# Fitting a minibinder to a TorD family chaperone

The site on this TorD family chaperone from Thiothrix mixes greasy side chains with acidic ones. A binder has to cover the former without stranding the latter, since a carboxylate cut off from water needs another partner.

The target's sequence is: MLDIANDLRLLADLHATELTREQVHSDTLRDDLACDFADIYLHGKFHSSPQESVWLDDEELVCQQPMFEVREWYARHGLAVPNWRIMADDHLVNQLLFVAFLLEKATVENNPQLLAEAARFLDEHLLRWLLPFAQRVAQRCATAFYAELAQETAVYVEHTRDLLAETLGVPRLSHEEIEAQLRAQQLTASHPQPVKFYPGVAPSW

Our starting design is an 81-residue minibinder: MRSLESLLESMEAFFDFTAENYSDFSPDVRKYLLLLSRLFEIRFEKRISASADSDEAREYWKAFKEAKKYFEEKIESLDKN

Co-folded model of the target and the binder:
């Protein structure tokens, strides 16, 4: 699992920032790569935004957003996104880094419960939207670099999930089964329920 | 499901892109490109395993391994200069 965690971090780096002048010495090549990066990650031009919440178009916005759910996941492990204003909690990069964190910690601490946590996070969040995202990017971007980066990231995360099922000895639910399970949970949650407690914060906002 | 032919063609396009532009990439970007190329074997093998036509699968696996070997030899040569 340690090699997988390292690979996921390298993939996350490529999704996080465009390549610089020091990294790409041809102006034409760098411009082509920069255009793809901006279209994929900055402007959402391809309708391929790298954020989980954007890919829930068929579900209307409800009281709870994927961003808050992933933030709770991070907080349970003592983590927080460094600057949520630059990169949202549910961004591809943050989700890849979180999975890498769980896999590394599980290995270092010899703790298979953290492998089960990684599998559940993948099922409930990243794998719900990563393949559609990667397919849209590959169909619309101009460079082989970003087309294959997107496709490889999606397939490698799927492969990682299969290895987790094998290691844990627990058969993986299909994507359809996971969506049906989450939809059933959402319908139950739509009945009147206590709103999460808000501390006595001043009503100034 | 993507065809074996289409998958191999896309991977060969990436190999060509990498080799054609290799001198224009820094060493750390070259490392990323080699990572992606290494992961291709995992993706191709999974697609092979899903194929119902074992003769076609064997033929394309051989073609992929030849393309990857040619790419690796070309990159090794470029790394010397």
């Amino acid at each position: 699992m340690l090699d997988i965690a390292n690979d996921l971090r390298l993939l996350a780096d490529l999704h996080a920032t465009e390549l610089t002048r020091e990294q790409v010495h041809s102006d034409t090549l760098r411009d082509d790569l920069a255009c793809d990066f901006a279209d994929i990650y900055l402007h959402g031009k391809f309708h391929s935004s790298p954020q989980e919440s954007v890919w829930l178009d068929d579900e209307e916005l409800v009281c709870q957003q994927p961003m808050f759910e992933v933030r709770e996941w991070y907080a349970r492990h003592g983590l927080a996104v460094p600057n949520w204003r630059i990169m949202a909690d549910d961004h591809l990069v943050n989700q890849l880094l979180f999975v890498a964190f769980l896999l590394e910690k599980a290995t270092v601490e010899n703790n298979p419960q953290l492998l089960a946590e990684a599998a559940r996070f993948l099922d409930e969040h990243l794998l719900r939207w990563l393949l559609p995202f990667a397919q849209r990017v590959a169909q619309r971007c101009a460079t082989a670099f970003y087309a294959e980066l997107a496709q490889e990231t999606a397939v490698y995360v799927e492969h990682t999930r299969d290895l987790l099922a094998e290691t844990l000895g627990v058969p993986r639910l299909s994507h359809e089964e996971i969506e049906a399970q989450l939809r059933a949970q959402q319908l139950t949650a739509s009945h009147p329920q206590p709103v999460k407690f808000y501390p006595g914060v001043a009503p100034s906002w | 499901m993507r065809s074996l032919e289409s998958l191999l063609e896309s991977m060969e396009a990436f190999f060509d892109f990498t080799a054609e532009n290799y001198s224009d990439f820094s060493p750390d970007v070259r490392k990323y490109l080699l990572l992606l190329s290494r992961l291709f074997e995992i993706r191709f093998e999974k697609r092979i395993s899903a194929s119902a036509d074992s003769d076609e699968a064997r033929e394309y696996w051989k073609a992929f391994k030849e393309a990857k070997k040619y790419f690796e030899e070309k990159i090794e040569s470029l790394d010397k200069n």

All the structures and binding outcomes here come from computation, with nothing measured. Each variant mutates the running best, initially this starting design, and is compared with it.

## The faces of the binder's first two helices

In helix 2, Ile42 lies against the target's Tyr156 and His159, while Arg43 forms salt bridges with target Glu148 and Glu152. Does I42Q/R43N improve affinity? No, predicted affinity is steady, and the starting design stays. Gln42 only grazes Tyr156, but Asn43 hydrogen-bonds to Glu152 and the binder's Arg2 takes over Glu148, perhaps offsetting the losses.

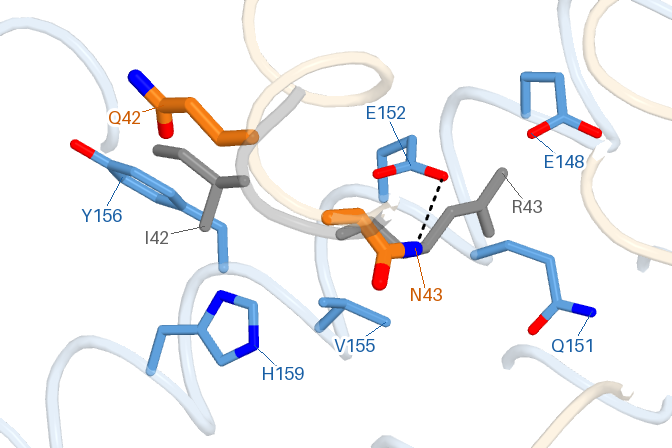
I42Q/R43N near target Glu148, Glu152, Tyr156 and His159, with old side chains gray, new ones orange and target residues blue. Dashes in these pictures mark polar contacts in a single prediction; the description keeps to bonds found in a majority of the models.

In helix 1, Phe17 covers the target's Leu29, Ala144 and Phe145, and Asn21 also meets Leu29. Lys46, in helix 2, touches target His159 and pairs with Asp162. Is the binder improved by F17L/N21V/K46M? It appears not; predicted binding worsens sharply. Val21 keeps Leu29 and Met46 keeps only His159, while Leu17 merely brushes Ala144. Uncovering that hydrophobic patch is a plausible cause.

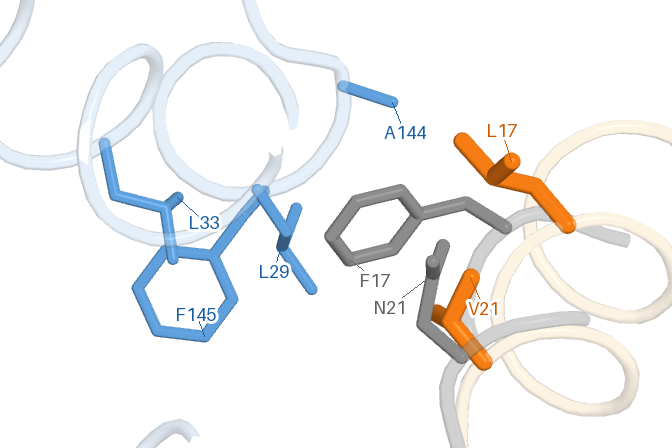
F17L/N21V beside target Leu29, Ala144 and Phe145.

Ser6 has no lasting target contact, while Phe40 and Arg43 both face target Glu148 and Glu152. Would S6E/F40I/R43T make a stronger or weaker binder? Stronger, by prediction, and all three mutations enter the running best. Glu6 stays clear of the target, Ile40 rests on Glu152, and Thr43 hydrogen-bonds to Glu152 and touches Val155. The binder's Arg2 again reaches Glu148 and Gln151. Compact side chains may fit better here, though no single mutation can be credited.

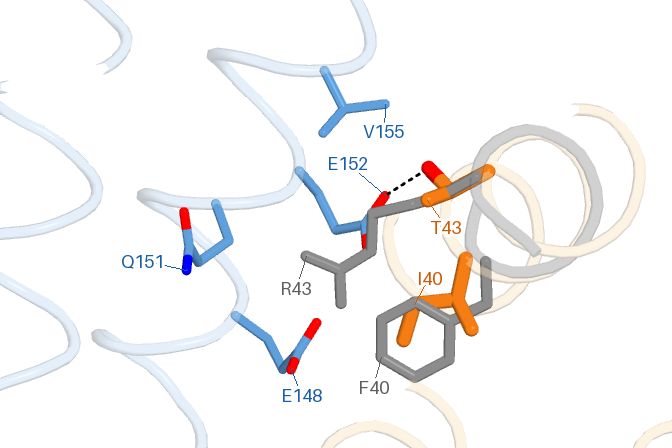
F40I/R43T facing target Glu148, Glu152 and Val155.

Early in helix 2, Tyr32 contacts the target's Leu10 and Leu14, and Leu35 contacts its Asp7, Leu10 and Leu11. Suppose Y32N/L35I were present: would the binder be poorer? No, it is predicted to be about as good, and the running best stands. Both new residues hold only Leu10, suggesting that this patch tolerates lighter coverage.

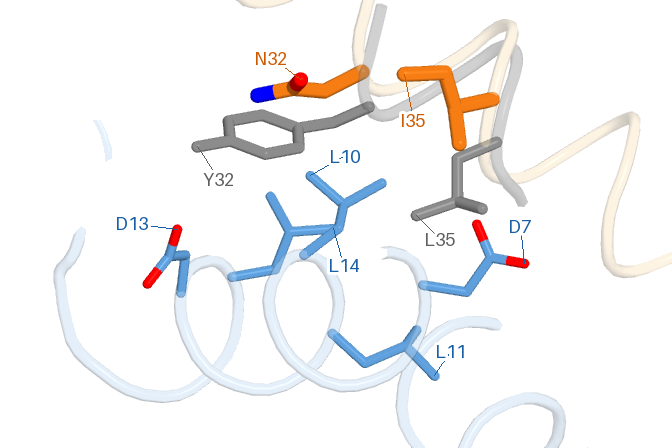
Y32N/L35I beside target Asp7, Leu10, Leu11 and Leu14.

## The connecting loop and the helices around it

Met11 skims the target's Glu148 and Glu152. Asp24, ending helix 1, makes a backbone hydrogen bond with target His25, and Phe25 in the loop nestles against target Val24, Leu29 and Leu33. So, M11A/D24E/F25H: good idea or bad? Bad idea; predicted binding drops. Ala11 remains marginal and Glu24 keeps the backbone bond, but the binder's new His25 makes only glancing contacts. Its more polar ring probably suits these greasy neighbours less well.

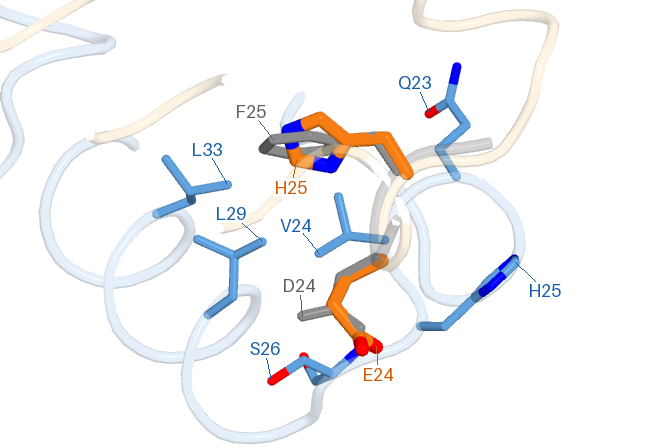
D24E/F25H near target Val24, His25, Leu29 and Leu33.

Near the binder's N-terminus, Arg2 pairs with target Glu148, while Ile40 touches target Glu152 and Lys46 pairs with target Asp162. Can R2N/I40Y/K46H raise affinity? No, predicted affinity falls steeply. Tyr40 hydrogen-bonds to Glu148 and His46 leans on target His159, but both salt bridges vanish. Lost charge pairing or crowding by the tyrosine could be responsible.

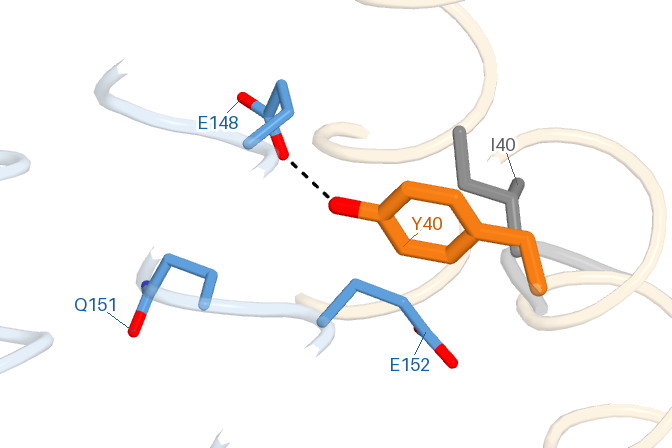
I40Y facing target Glu148, Gln151 and Glu152.

Asp28 hydrogen-bonds to the target's Gln23, and Leu39 sits among target Leu11, Glu152 and Tyr156. Does D28W/L39K make a better binder? Apparently not; modelled binding is much worse. Trp28 hardly reaches Gln23. Lys39 gives up the leucine's packing for a salt bridge with target Asp7, which the binder's Arg38 loses. The new charge pair seems a poor return for the lost packing and hydrogen bond.

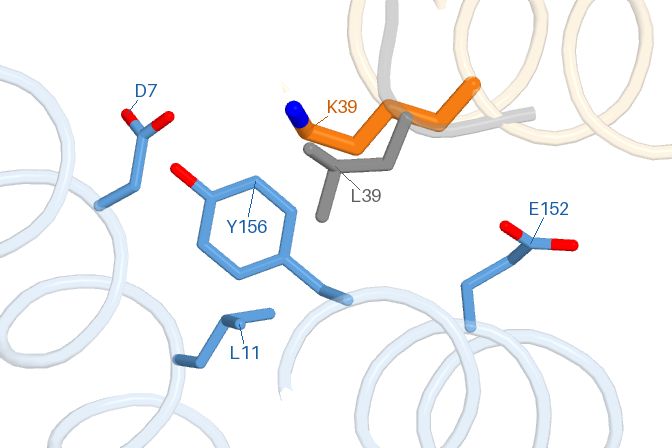
L39K among target Asp7, Leu11, Glu152 and Tyr156.

Back to Phe25, against target Val24, Leu29 and Leu33, and Ile40, against target Glu152. With F25S/I40H, would you call the binder stronger or weaker? Far weaker, the prediction says. His40 gains a hydrogen bond to Glu152, but Ser25 abandons the hydrophobic cluster. Together with the F25H variant, this suggests that position 25 needs nonpolar bulk.

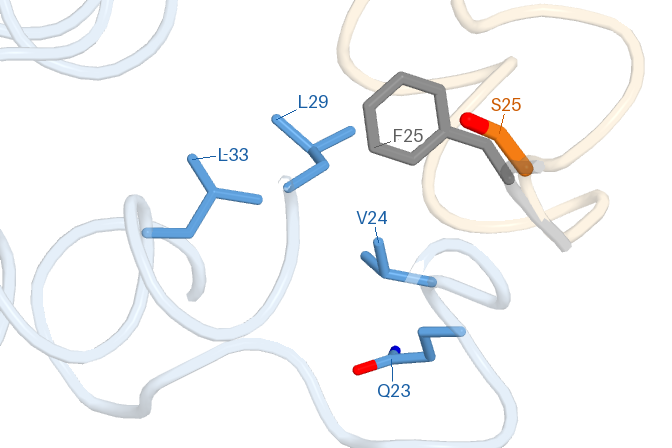
F25S beside target Gln23, Val24, Leu29 and Leu33.

Phe14 rests on the target's Phe145 and Glu148, and Ile42 on its His159. Would F14A/I42W leave us with a poorer binder? Yes, a much poorer one in the model. Trp42 adds contact with target Tyr156, but Ala14 cannot reach Phe145. Losing that aromatic contact is the likelier cause, although the bulky tryptophan may contribute.

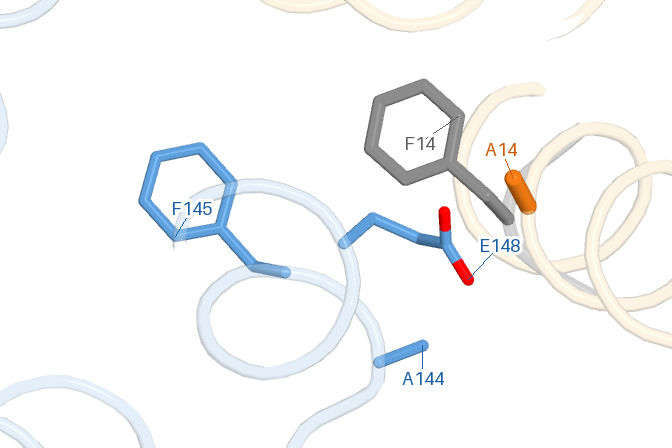
F14A near target Ala144, Phe145 and Glu148.

Met11 lightly touches target Glu148 and Glu152, while Asp24 meets target His25 and Ser26. Is M11L/D24P a good or bad idea for binding? Bad; predicted binding drops a long way. Leu11 leaves the interface, yet Pro24 keeps the aspartate's contacts. Elsewhere, the binder's Ser10 loses a hydrogen bond to Glu148 and its Leu35 loses some packing. Local contacts explain little; proline may strain the end of the helix.

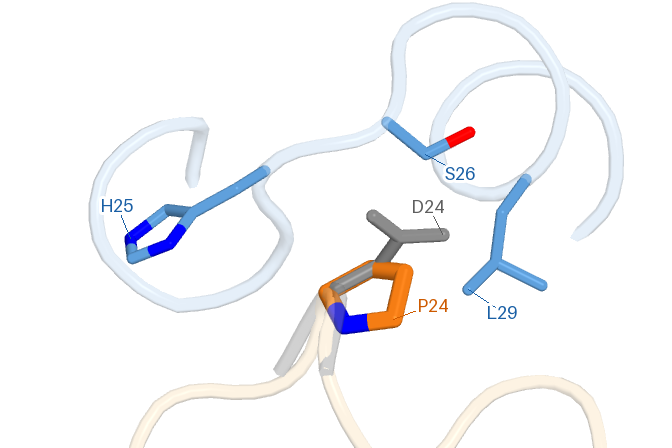
D24P beside target His25, Ser26 and Leu29.

## The charged rim and the middle of helix 2

Arg2 and Lys46 form salt bridges with the target's Glu148 and Asp162, respectively. Could you tell me whether R2Q/K46E improves affinity? It doesn't; computed affinity holds steady, and the running best is kept. Gln2 just brushes target Gln151, and Glu46 hydrogen-bonds to target His159. These salt bridges look dispensable, which shifts suspicion toward the tyrosine in R2N/I40Y/K46H, though the replacements differ.

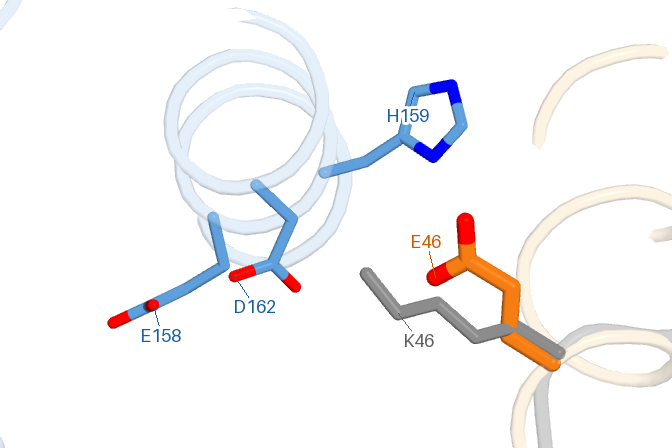
K46E near target Glu158, His159 and Asp162.

Phe17 covers target Leu29, Ala144 and Phe145, and Leu39 touches target Leu11, Glu152 and Tyr156. Is the binder improved by F17Y/L39E? It seems not; predicted binding worsens. Tyr17 keeps the phenylalanine's contacts, whereas Glu39 loses Leu11, and the binder's Arg38 parts from target Asp7. Placing a carboxylate beside Glu152 probably costs something.

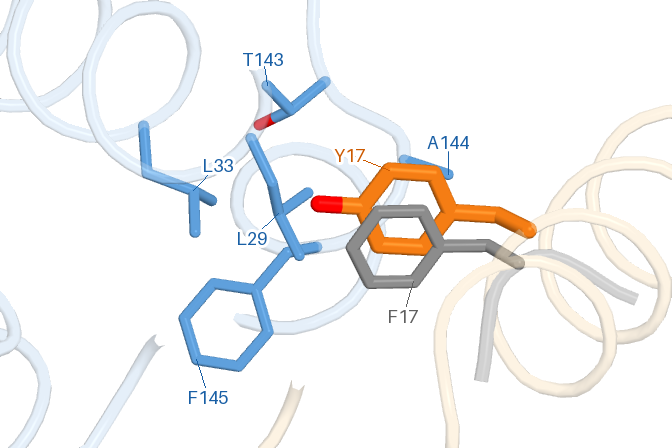
F17Y against target Leu29, Ala144 and Phe145.

Arg38 pairs with target Asp7, next to Leu39 on target Leu11 and Tyr156 and Ile40 on target Glu152. Would R38Y/L39V/I40V strengthen or weaken binding? The prediction is much weaker binding. Tyr38 finds no stable partner, Val40 keeps Glu152, and Val39 falls short of Leu11. Every replacement of Leu39 has lost Leu11, hinting that this contact matters, though none was tested alone.

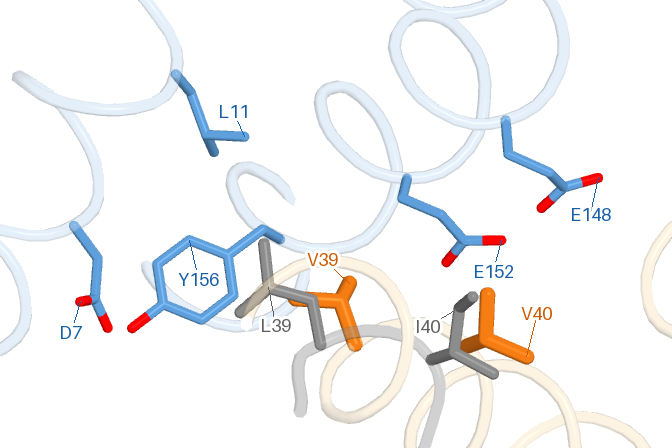
L39V/I40V near target Leu11, Glu148, Glu152 and Tyr156.

Leu7 makes no persistent target contact, and Tyr32 lies over target Leu10 and Leu14. Suppose we made L7Q/Y32K: would the binder be poorer? No, it is predicted to be better, and this becomes the running best. Gln7 grazes target Val155. Lys32 keeps both leucines and adds a salt bridge with target Asp13, although the binder's Arg38 lets go of Asp7. Lysine plausibly suits this spot because its carbon chain covers the leucines while its tip meets the acid.

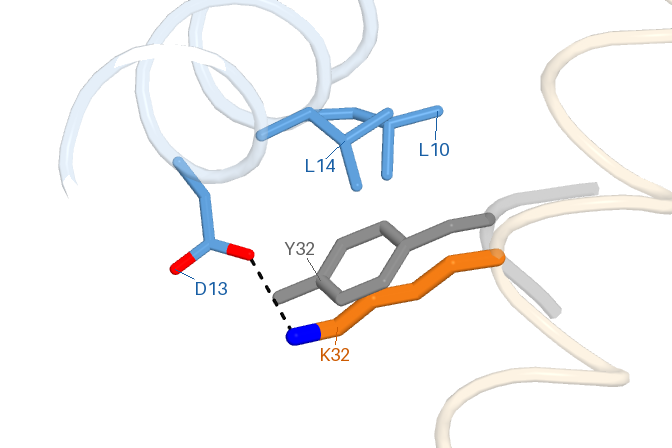
Y32K beside target Leu10, Asp13 and Leu14.

Lys32 now spans target Leu10, Asp13 and Leu14, and Leu36 contacts target Leu149 and Glu152. How about K32I/L36K, good idea or bad? Bad; expected binding drops heavily. Ile32 keeps the leucines but loses Asp13, while Lys36 touches Leu149 and finds no salt bridge. An unpaired charge against a hydrophobic residue probably adds to the damage.

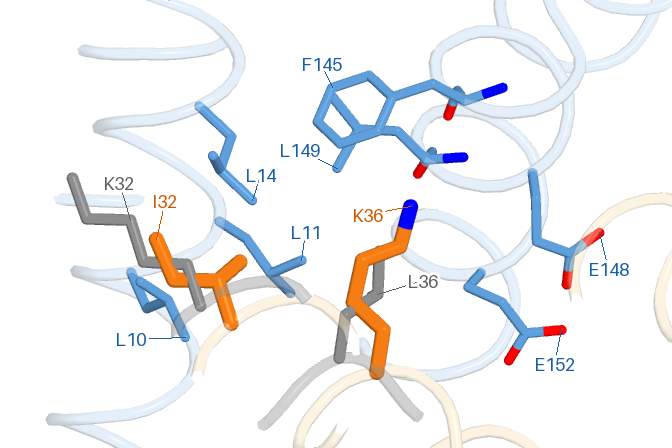
K32I/L36K near target Leu10, Leu14, Leu149 and Glu152.

## The whole interface

The best design overall carries S6E/L7Q/Y32K/F40I/R43T. It is predicted to bind far better than the start, with a confidently modelled interface.

Its sequence is: MRSLEEQLESMEAFFDFTAENYSDFSPDVRKKLLLLSRLIEITFEKRISASADSDEAREYWKAFKEAKKYFEEKIESLDKN

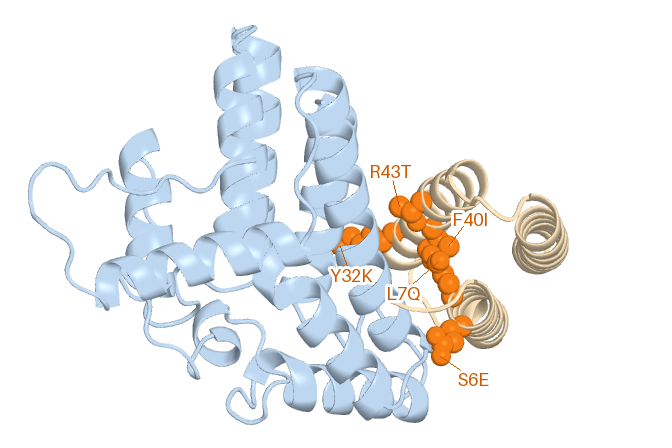
The final complex, with the target pale blue, the binder pale orange and side chains that differ from the start as orange spheres.

Since mutations came in groups, each position's preference is an inference. The predictions favor large hydrophobic side chains at the binder's core contacts: Phe14 and Phe17 over target Phe145, Phe25 on target Val24 and Leu29, Leu36 on target Leu149, and Leu39 reaching target Leu11. Around these, they favor Lys32 beside target Asp13, compact Ile40 and Thr43 against target Glu152, and Asp24 and Asp28 retained along the target's loop. Binder positions 2, 35, 42 and 46 look more forgiving.

They disfavor shrinking the phenylalanines, charging position 36 or 39, rings at 40 and proline at 24. A new polar contact appears most useful when it leaves the hydrophobic packing in place.